# Side-chain changes in a minibinder against ribosomal protein uL14

The target is large ribosomal subunit protein uL14 from Petrotoga mobilis.

Target sequence: MVQLESKIRVADNSGAKVLRVIKVLGGFHKSKGTVGDTVVCSVREAIPHTDLKKGQVVQAVIVRTKKEIRRKDGTYIRFDDNAAVLIDKNKLPLGTRVFGPVAREVREKGYAKIASLAKEVW

Starting binder sequence: DDINEEVEEVIEEFEKAMRKGPSERELERLEKKIERILKKVERKARKIKEGSRRGRRERNNLEFAKEFLSEEIEELRKARRQ

Computed backbone of the complex, before any changes:
């Protein structure tokens, strides 16, 4: 689970490196998010001379969490980090590459393009 | 940019207030603050020159903030009516 005010790593080549979670979408004043959830964030670190800058408010999809995810088939999965991929207003990735594995819930929630850019979907 | 900081601050302030149960006075204050910032975002978005990828991306960021703030203020107004 990723909580409000948490820092989260960016898993794409959008130009942002670290985000801070401001709001979790998809529920009434939701305080925690997991893979496949959309979050509103501020950019805390960005690569110099990119289109993104520190302090900018962006939208992102959580693609990995350290907290275990319970699957309907009775399995549990977890990742080594908390990570997200930035999206635009049309819910498409801002970058062209996704780094590291992506939870299958991302595809199930309708973010198929993000999943297709990943080398592994868990 | 000062507008990015204002947007981030008001979003955080509203989310924190809603979680801990704001008073009617706090809701009214937040509503006015959000309205003021929304007008600033709208004005700045109209003035962005779209001749570059950076300009288009900045305008898209401001349009997203506008849509989000508009949804937040509607949620706030519903909370005040109950």
């Amino acid at each position: 689970m990723v909580q409000l005010e948490s820092k989260i790593r960016v898993a794409d080549n959008s130009g942002a490196k670290v985000l801070r979670v401001i709001k979790v979408l998809g529920g009434f004043h939701k305080s925690k998010g997991t893979v496949g959830d959309t979050v509103v964030c501020s950019v805390r670190e960005a690569i110099p001379h990119t289109d993104l800058k520190k302090g900018q408010v962006v939208q992102a999809v959580i693609v990995r969490t350290k907290k275990e995810i319970r699957r309907k088939d009775g399995t549990y999965i977890r990742f080594d980090d908390n990570a997200a991929v930035l999206i635009d207003k049309n819910k498409l990735p801002l970058g062209t590459r996704v780094f590291g594995p992506v939870a299958r819930e991302v595809r199930e929630k309708g973010y198929a393009k993000i999943a297709s850019l990943a080398k592994e979907v868990w | 940019d000062d507008i990015n900081e204002e947007v981030e601050e008001v979003i955080e302030e509203f989310e924190k207030a809603m979680r801990k149960g704001p008073s009617e006075r706090e809701l009214e204050r937040l509503e006015k603050k959000i309205e003021r910032i929304l007008k600033k975002v709208e004005r700045k978005a109209r003035k962005i020159k779209e001749g570059s990828r950076r300009g288009r991306r900045e305008r898209n960021n401001l349009e997203f903030a506008k849509e989000f703030l508009s949804e937040e203020i509607e949620e706030l107004r519903k909370a005040r009516r109950q």

All structures and binding effects described here are predicted by a model, and none has been measured in an experiment.

## F64W

What happens when F64, on the binder's third helix, becomes tryptophan?

Predicted affinity decreases relative to the starting design, which remains the parent, the best design so far on which each variant is built. Binder F64 rests against target Q59, whereas with W64 the model cannot place the binder reliably. The larger ring may not fit here, though there are no dependable new contacts to confirm this.

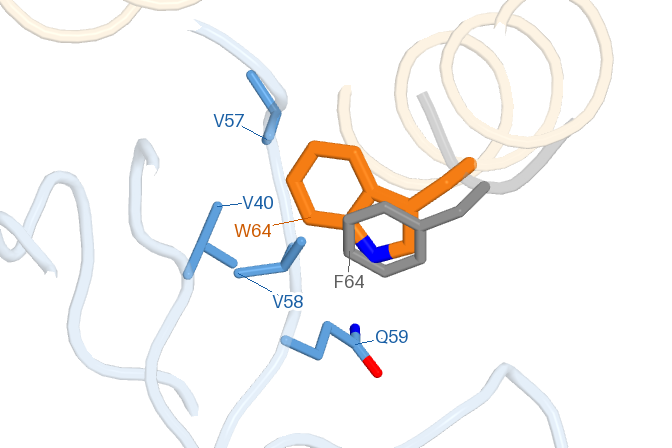
Binder change F64W, with the old side chain in gray, the new one in orange, and target V40, V57, V58 and Q59 in blue. The close-ups each come from a single predicted structure, whose polar contacts are dashed; some don't hold up in repeat predictions, and the text doesn't count them.

## E12V

How does the binder fare with valine in place of E12, on its first helix?

It is more likely to bind, by the model, and E12V is carried forward. Binder E12 forms a salt bridge with target R20 but also lies near the negative charge of target E5. V12 instead nestles against target E5 and I22. Relief from repulsion, together with nonpolar contact, probably outweighs the lost bridge. Elsewhere, binder R19 and F64 gain contact with target S31 and V57, respectively, while binder R53 loses its salt bridge to target D51.

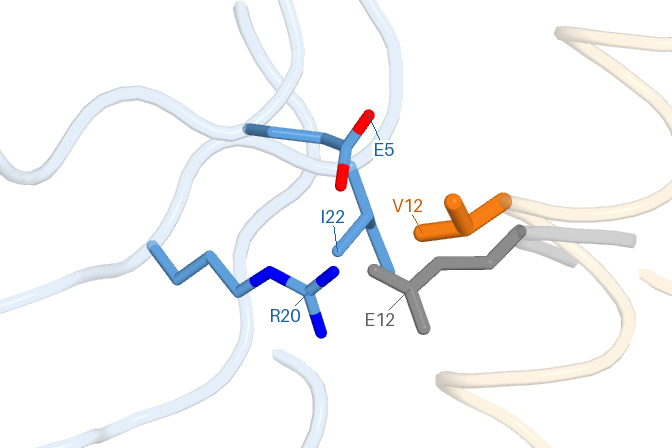
Binder change E12V beside target E5, R20 and I22.

## M18T

What does threonine do at M18, farther along the binder's first helix?

The change is expected to hurt, so the parent keeps methionine. Binder M18 lies against target F28 and H29, and the T18 variant yields no trustworthy arrangement of the complex. A short, polar side chain may be unable to reach the loop rings that the long, flexible methionine touches.

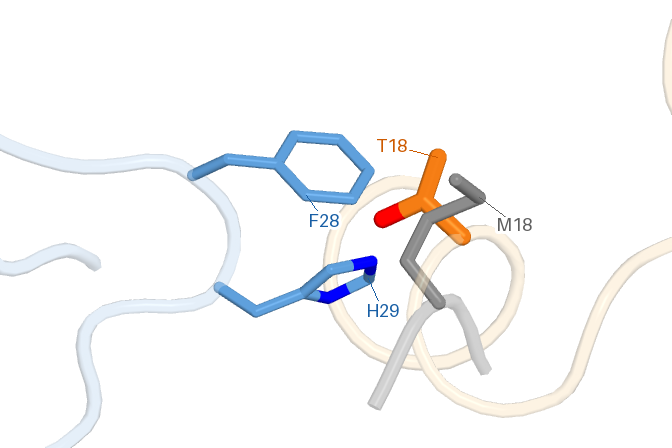
Binder change M18T near target F28 and H29.

## F14T

What follows from placing threonine at F14 in the binder's first helix?

Predicted affinity increases, and this variant becomes the parent. Binder F14 touches target H29, while T14 makes no lasting contact with the target, so the local contacts do not explain the gain.

The binder may settle differently without the ring. On its third helix, F68 gains contact with target V57 and Q59, and E75 gains a salt bridge to target K23. Meanwhile, binder F64 parts from target V57, and binder F68 from target K23.

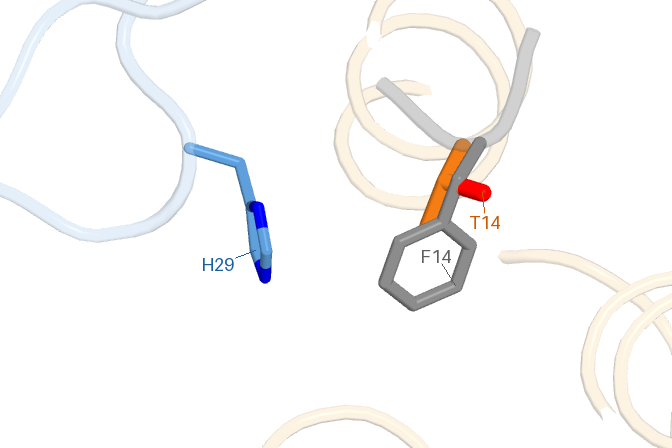
Binder change F14T next to target H29.

## F68Y

Does adding a hydroxyl to F68, on the binder's third helix, alter the prediction?

F68Y is expected to reduce affinity and is not kept. Binder F68 contacts V40, V57 and Q59 on the target's strands. Y68 still meets V40 and Q59 and adds a hydrogen bond to Q59, but it loses V57. The new bond apparently does not repay the cost of fitting a longer, more polar ring against this valine-rich surface.

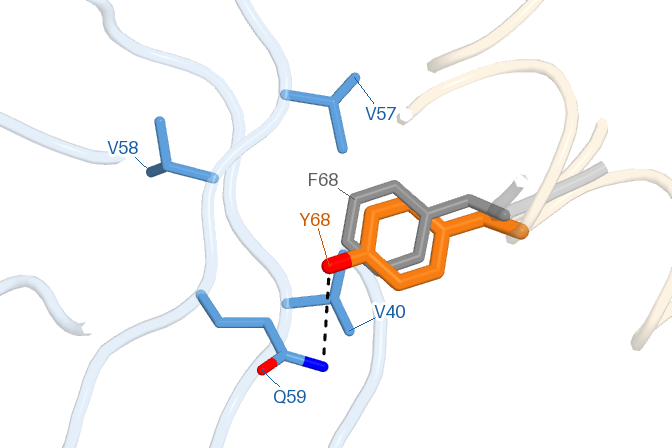
Binder change F68Y with target V40, V57, V58 and Q59.

## E15I

What is the effect of isoleucine at E15, on the binder's first helix?

The variant is far less likely to bind, by the model, and the parent stands. Binder E15 lies against target K23 and H29, forming a salt bridge with the lysine and a hydrogen bond with the histidine. Isoleucine can form neither, which may be why no convincing bound structure emerges.

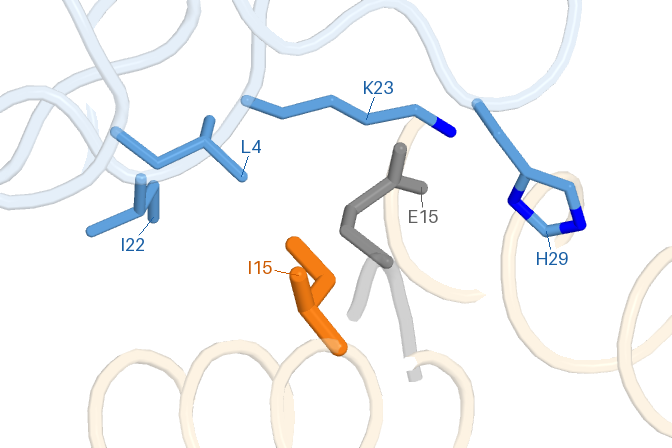
Binder change E15I among target L4, I22, K23 and H29.

## E8M

How does methionine compare with E8 on the binder's first helix?

Predicted affinity decreases sharply, so glutamate stays. Binder E8 forms salt bridges with target R20 and R44, hydrogen-bonds to target S42 and touches target I22. With M8, the binder's position becomes uncertain. Methionine offers similar reach without the charge, suggesting that this basic patch needs a carboxylate.

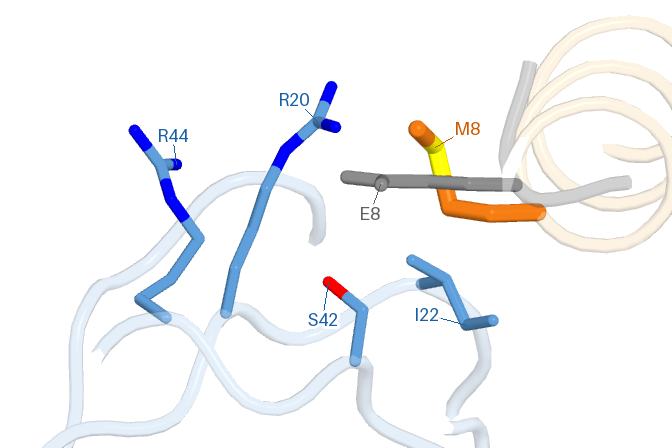
Binder change E8M facing target R20, I22, S42 and R44.

## E15K

What if lysine reverses the charge of binder E15?

This is expected to hurt greatly, and the change is dropped. The parent's glutamate pairs with target K23 and hydrogen-bonds to target H29, but the lysine variant cannot be positioned with confidence. Repulsion from K23 may contribute. Since uncharged isoleucine also fares badly, however, loss of the carboxylate is the simpler explanation.

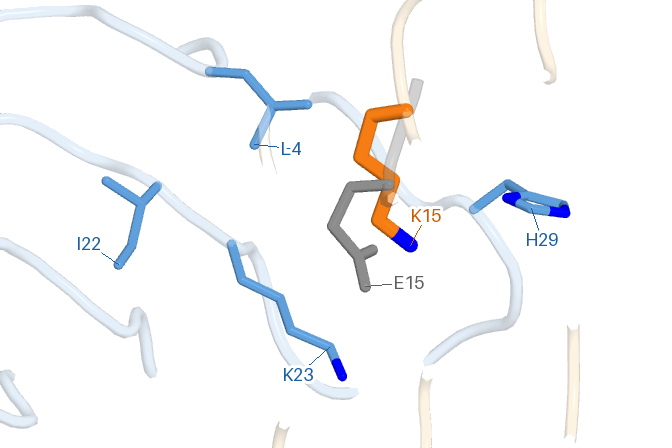
Binder change E15K alongside target L4, I22, K23 and H29.

## E15W

How does an aromatic side chain, tryptophan, perform in place of binder E15?

A large decrease in predicted affinity results, and the parent again keeps E15. The model finds no reliable binding arrangement to replace the glutamate's bonds to target K23 and H29. Aliphatic, basic and aromatic replacements all cost heavily, which points to a need for glutamate's particular polar chemistry.

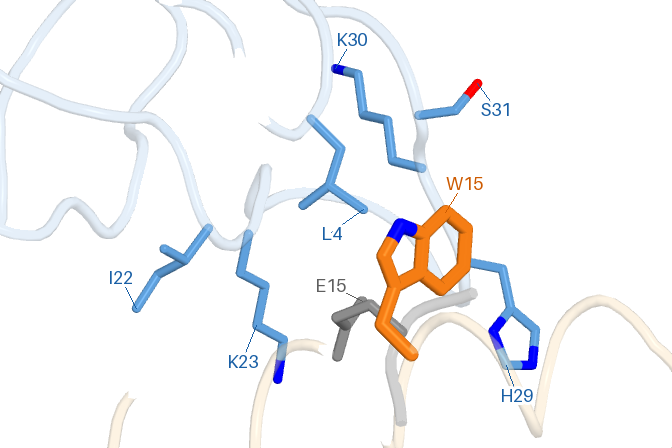
Binder change E15W with nearby target residues including K23, H29, K30 and S31.

## I11L

What comes of exchanging I11, on the binder's first helix, for its isomer leucine?

Predicted affinity stays about the same, and I11 is retained. Binder I11 touches target I22, whereas L11 touches target V57, plausibly an even trade of nonpolar contact. Binder K16 also gains contact with target L4, and binder R19 hydrogen-bonds to the backbone of target K30.

Against this, binder V12 loses target E5 and binder E15 loses its salt bridge to target K23. That bridge alone may therefore not account for the importance of E15.

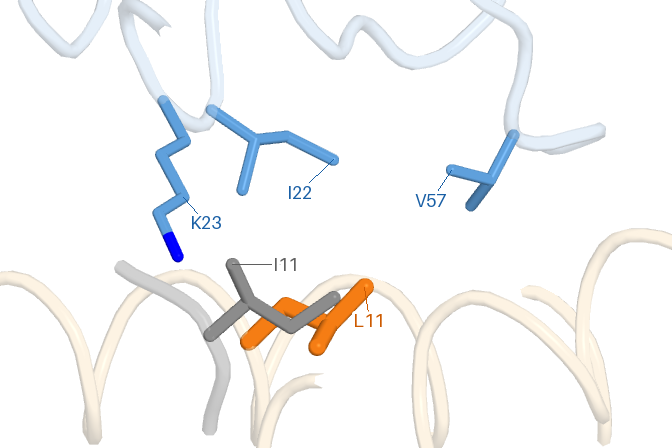
Binder change I11L near target I22, K23 and V57.

## F68V

What happens when valine replaces the ring of binder F68?

The change is expected to enhance affinity greatly, and it joins the parent. Where binder F68 spans target V40, V57 and Q59, V68 touches only V40. Its neighbors gain, however: binder F64 now reaches target V57, and binder E72 settles against target K23.

A compact side chain probably lets the third helix seat more comfortably, a reading that also fits the loss with the larger tyrosine. A residue can touch more of the target and still be the poorer fit.

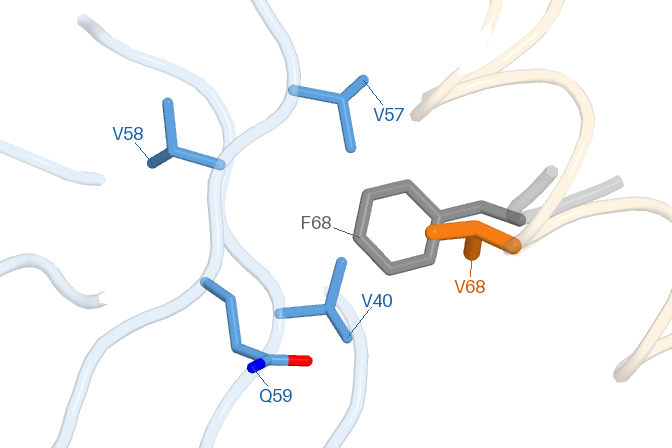
Binder change F68V opposite target V40, V57, V58 and Q59.

## N61L

How does leucine do in place of N61, on the binder's third helix?

N61L is expected to help, and this variant is the new parent. Binder N61 hydrogen-bonds to target Q56. L61 gives up that bond but stays against Q56 and also reaches target V58. Covering nonpolar surface may be worth more here than a hydrogen bond for which water competes.

Elsewhere, binder V7 meets target V57, binder R53 meets target D51, and binder R54 hydrogen-bonds to the backbone of target T50. Binder E8 loses its close packing with target R20, though their salt bridge survives, and binder E75 loses its bridge to target K23.

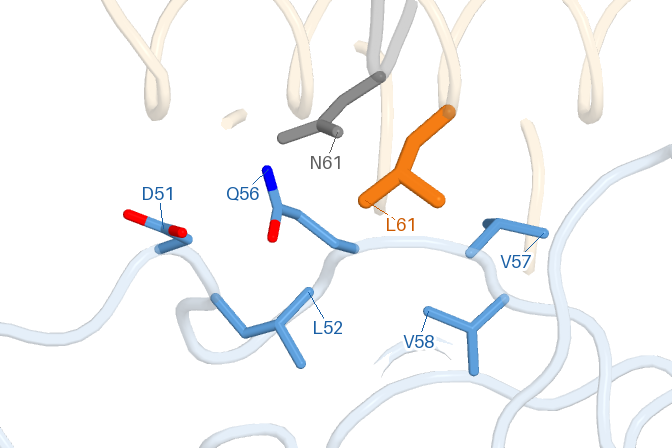
Binder change N61L with target D51, L52, Q56, V57 and V58.

## R54A

What is the result of trimming R54, on the binder's third helix, to alanine?

The variant is about as likely to bind as the parent, by the model, and is not adopted. Binder R54 hydrogen-bonds to the backbone of target T50, while A54 only grazes target D51. Binder R53 also loses its salt bridge to D51. These polar links to the target loop seem to contribute little.

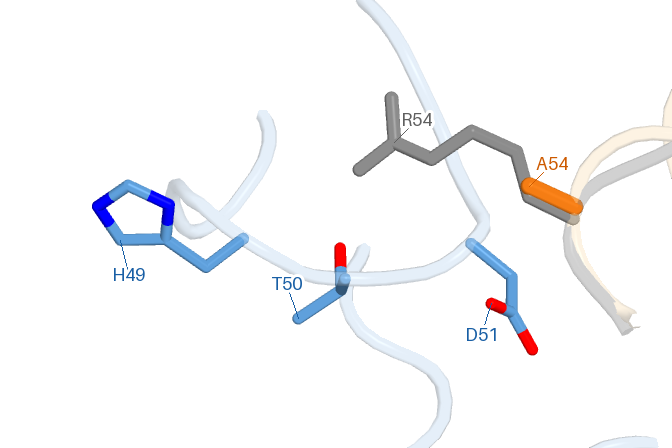
Binder change R54A beside target H49, T50 and D51.

## R57L

How does the prediction respond to leucine at R57, on the binder's third helix?

Predicted affinity is essentially unchanged, so the parent keeps arginine. Binder R57 lies along target D51, L52 and L94, and L57 retains D51 and L52. Binder R54 gains contact with target D51, while binder K16 no longer packs against target E5. Leucine seems able to supply the packing that matters here without a positive charge.

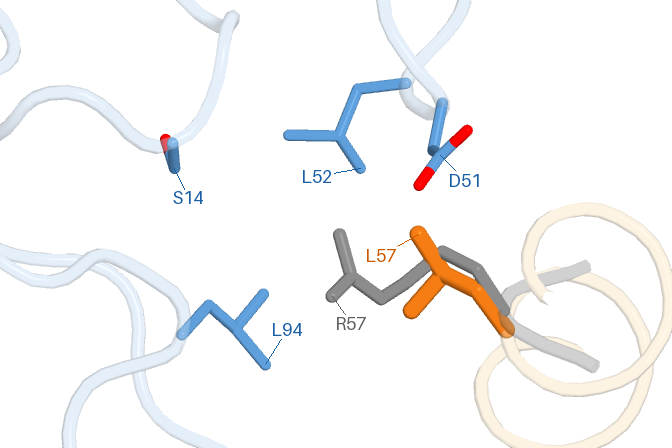
Binder change R57L among target S14, D51, L52 and L94.

## K32R

What does arginine do in place of K32, on the binder's second helix?

It is expected neither to help nor to hurt, and it is not carried forward. Neither side chain makes persistent contact with the target, and both are positively charged, so the swap presumably leaves the interface undisturbed.

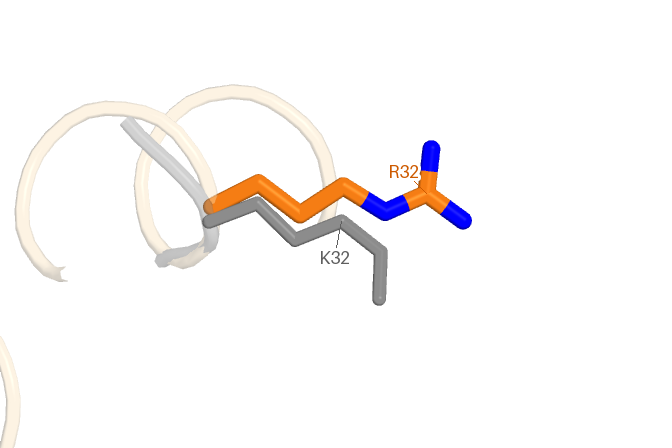
Binder change K32R, with no target residue close enough to be drawn.

## R19N

What if R19, on the binder's first helix, becomes asparagine?

Predicted affinity holds roughly level, and the parent is unchanged. Binder R19 rests on target H29 and S31 and hydrogen-bonds to S31. The shorter N19 bonds to the backbone of target H29 instead. One attachment to this loop may simply substitute for another.

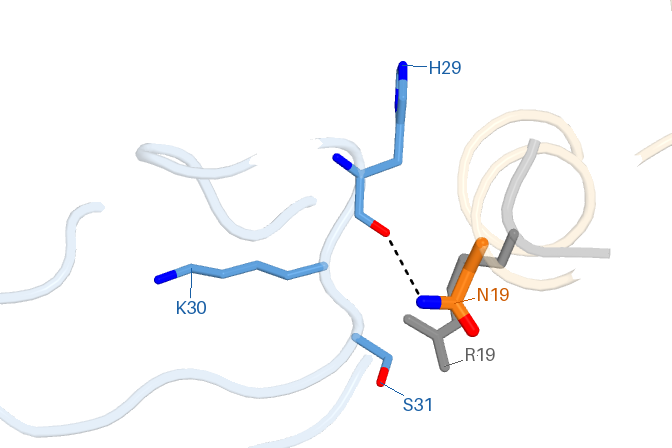
Binder change R19N next to target H29, K30 and S31.

## K16R

How does arginine compare with K16 on the binder's first helix?

By the model, the two are about equally likely to support binding, so lysine stays. Binder K16 lies against target E5 and forms a salt bridge with it. R16 keeps the bridge but brings its charge close to target R20. The preserved pairing may explain the level result, with any added repulsion too weak to show.

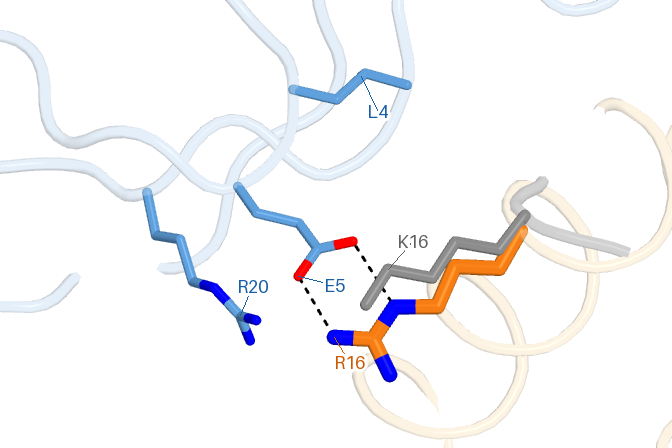
Binder change K16R near target L4, E5 and R20.

## R19L

What is the effect of a nonpolar leucine at binder R19?

No appreciable shift in affinity is predicted, and R19 remains. L19 keeps contact with target S31 but lacks the arginine's hydrogen bond to it and its contact with target H29. Taken with R19N, this suggests that the position requires neither a charge nor a hydrogen bond.

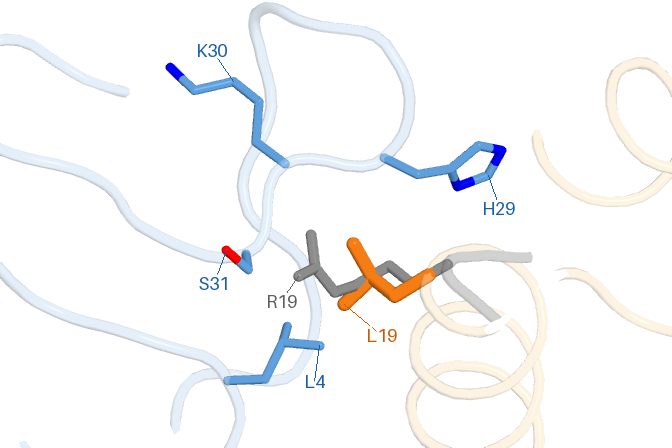
Binder change R19L with target L4, H29, K30 and S31.

## R54H

How does the binder fare with histidine at R54?

Its predicted affinity is much like the parent's, and the change is not kept. The hydrogen bond from binder R54 to the backbone of target T50 gives way to faint contact between H54 and target T50 and D51. As with alanine, that bond appears dispensable.

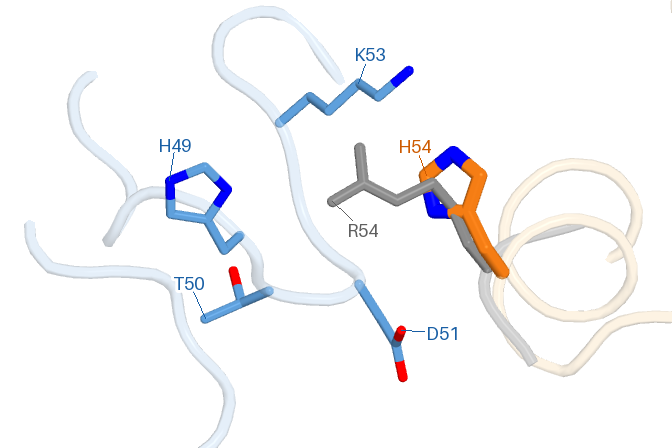
Binder change R54H alongside target H49, T50, D51 and K53.

## E12V/F14T/N61L/F68V

The best design overall carries E12V/F14T/N61L/F68V. It is far more likely to bind than the starting design, by the model, and its interface is predicted with confidence.

Final binder sequence: DDINEEVEEVIVETEKAMRKGPSERELERLEKKIERILKKVERKARKIKEGSRRGRRERNLLEFAKEVLSEEIEELRKARRQ

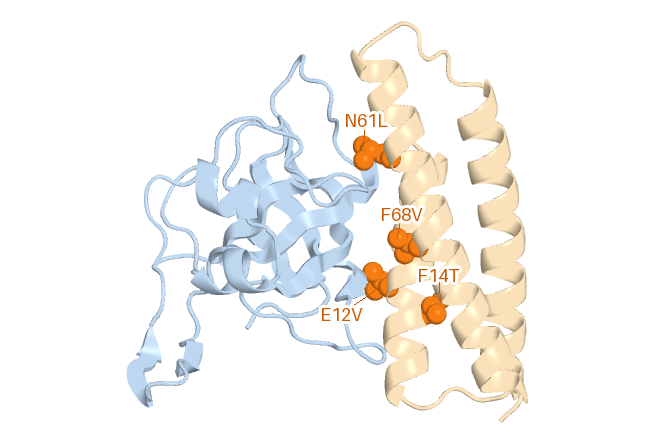
The whole final complex, with the target in pale blue, the binder in pale orange and the side chains of E12V/F14T/N61L/F68V as orange spheres.

Against this target, the predictions favor a binder with glutamates at positions 8 and 15 of its first helix. E8 engages target R20, R44 and S42, and E15 engages target K23 and H29. Nonpolar residues suit the nearby binder positions: isoleucine or leucine at 11, valine at 12 against target E5 and I22, and methionine at 18 against target H29.

On the binder's third helix, the predictions favor nonpolar side chains sized to the target's strands. Leucine at 61 meets target Q56 and V58, phenylalanine at 64 covers target V40 and V57 through Q59, and a compact valine at 68 rests on target V40. Elsewhere in the binder, threonine is preferred to phenylalanine at 14, while positions 16, 19, 32, 54 and 57 tolerate the changes tried without clear gain.

The predictions argue against replacing binder E8 or E15, putting a negative charge at 12 beside target E5, shortening M18 to threonine, enlarging F64 to tryptophan, or placing an aromatic ring at 68.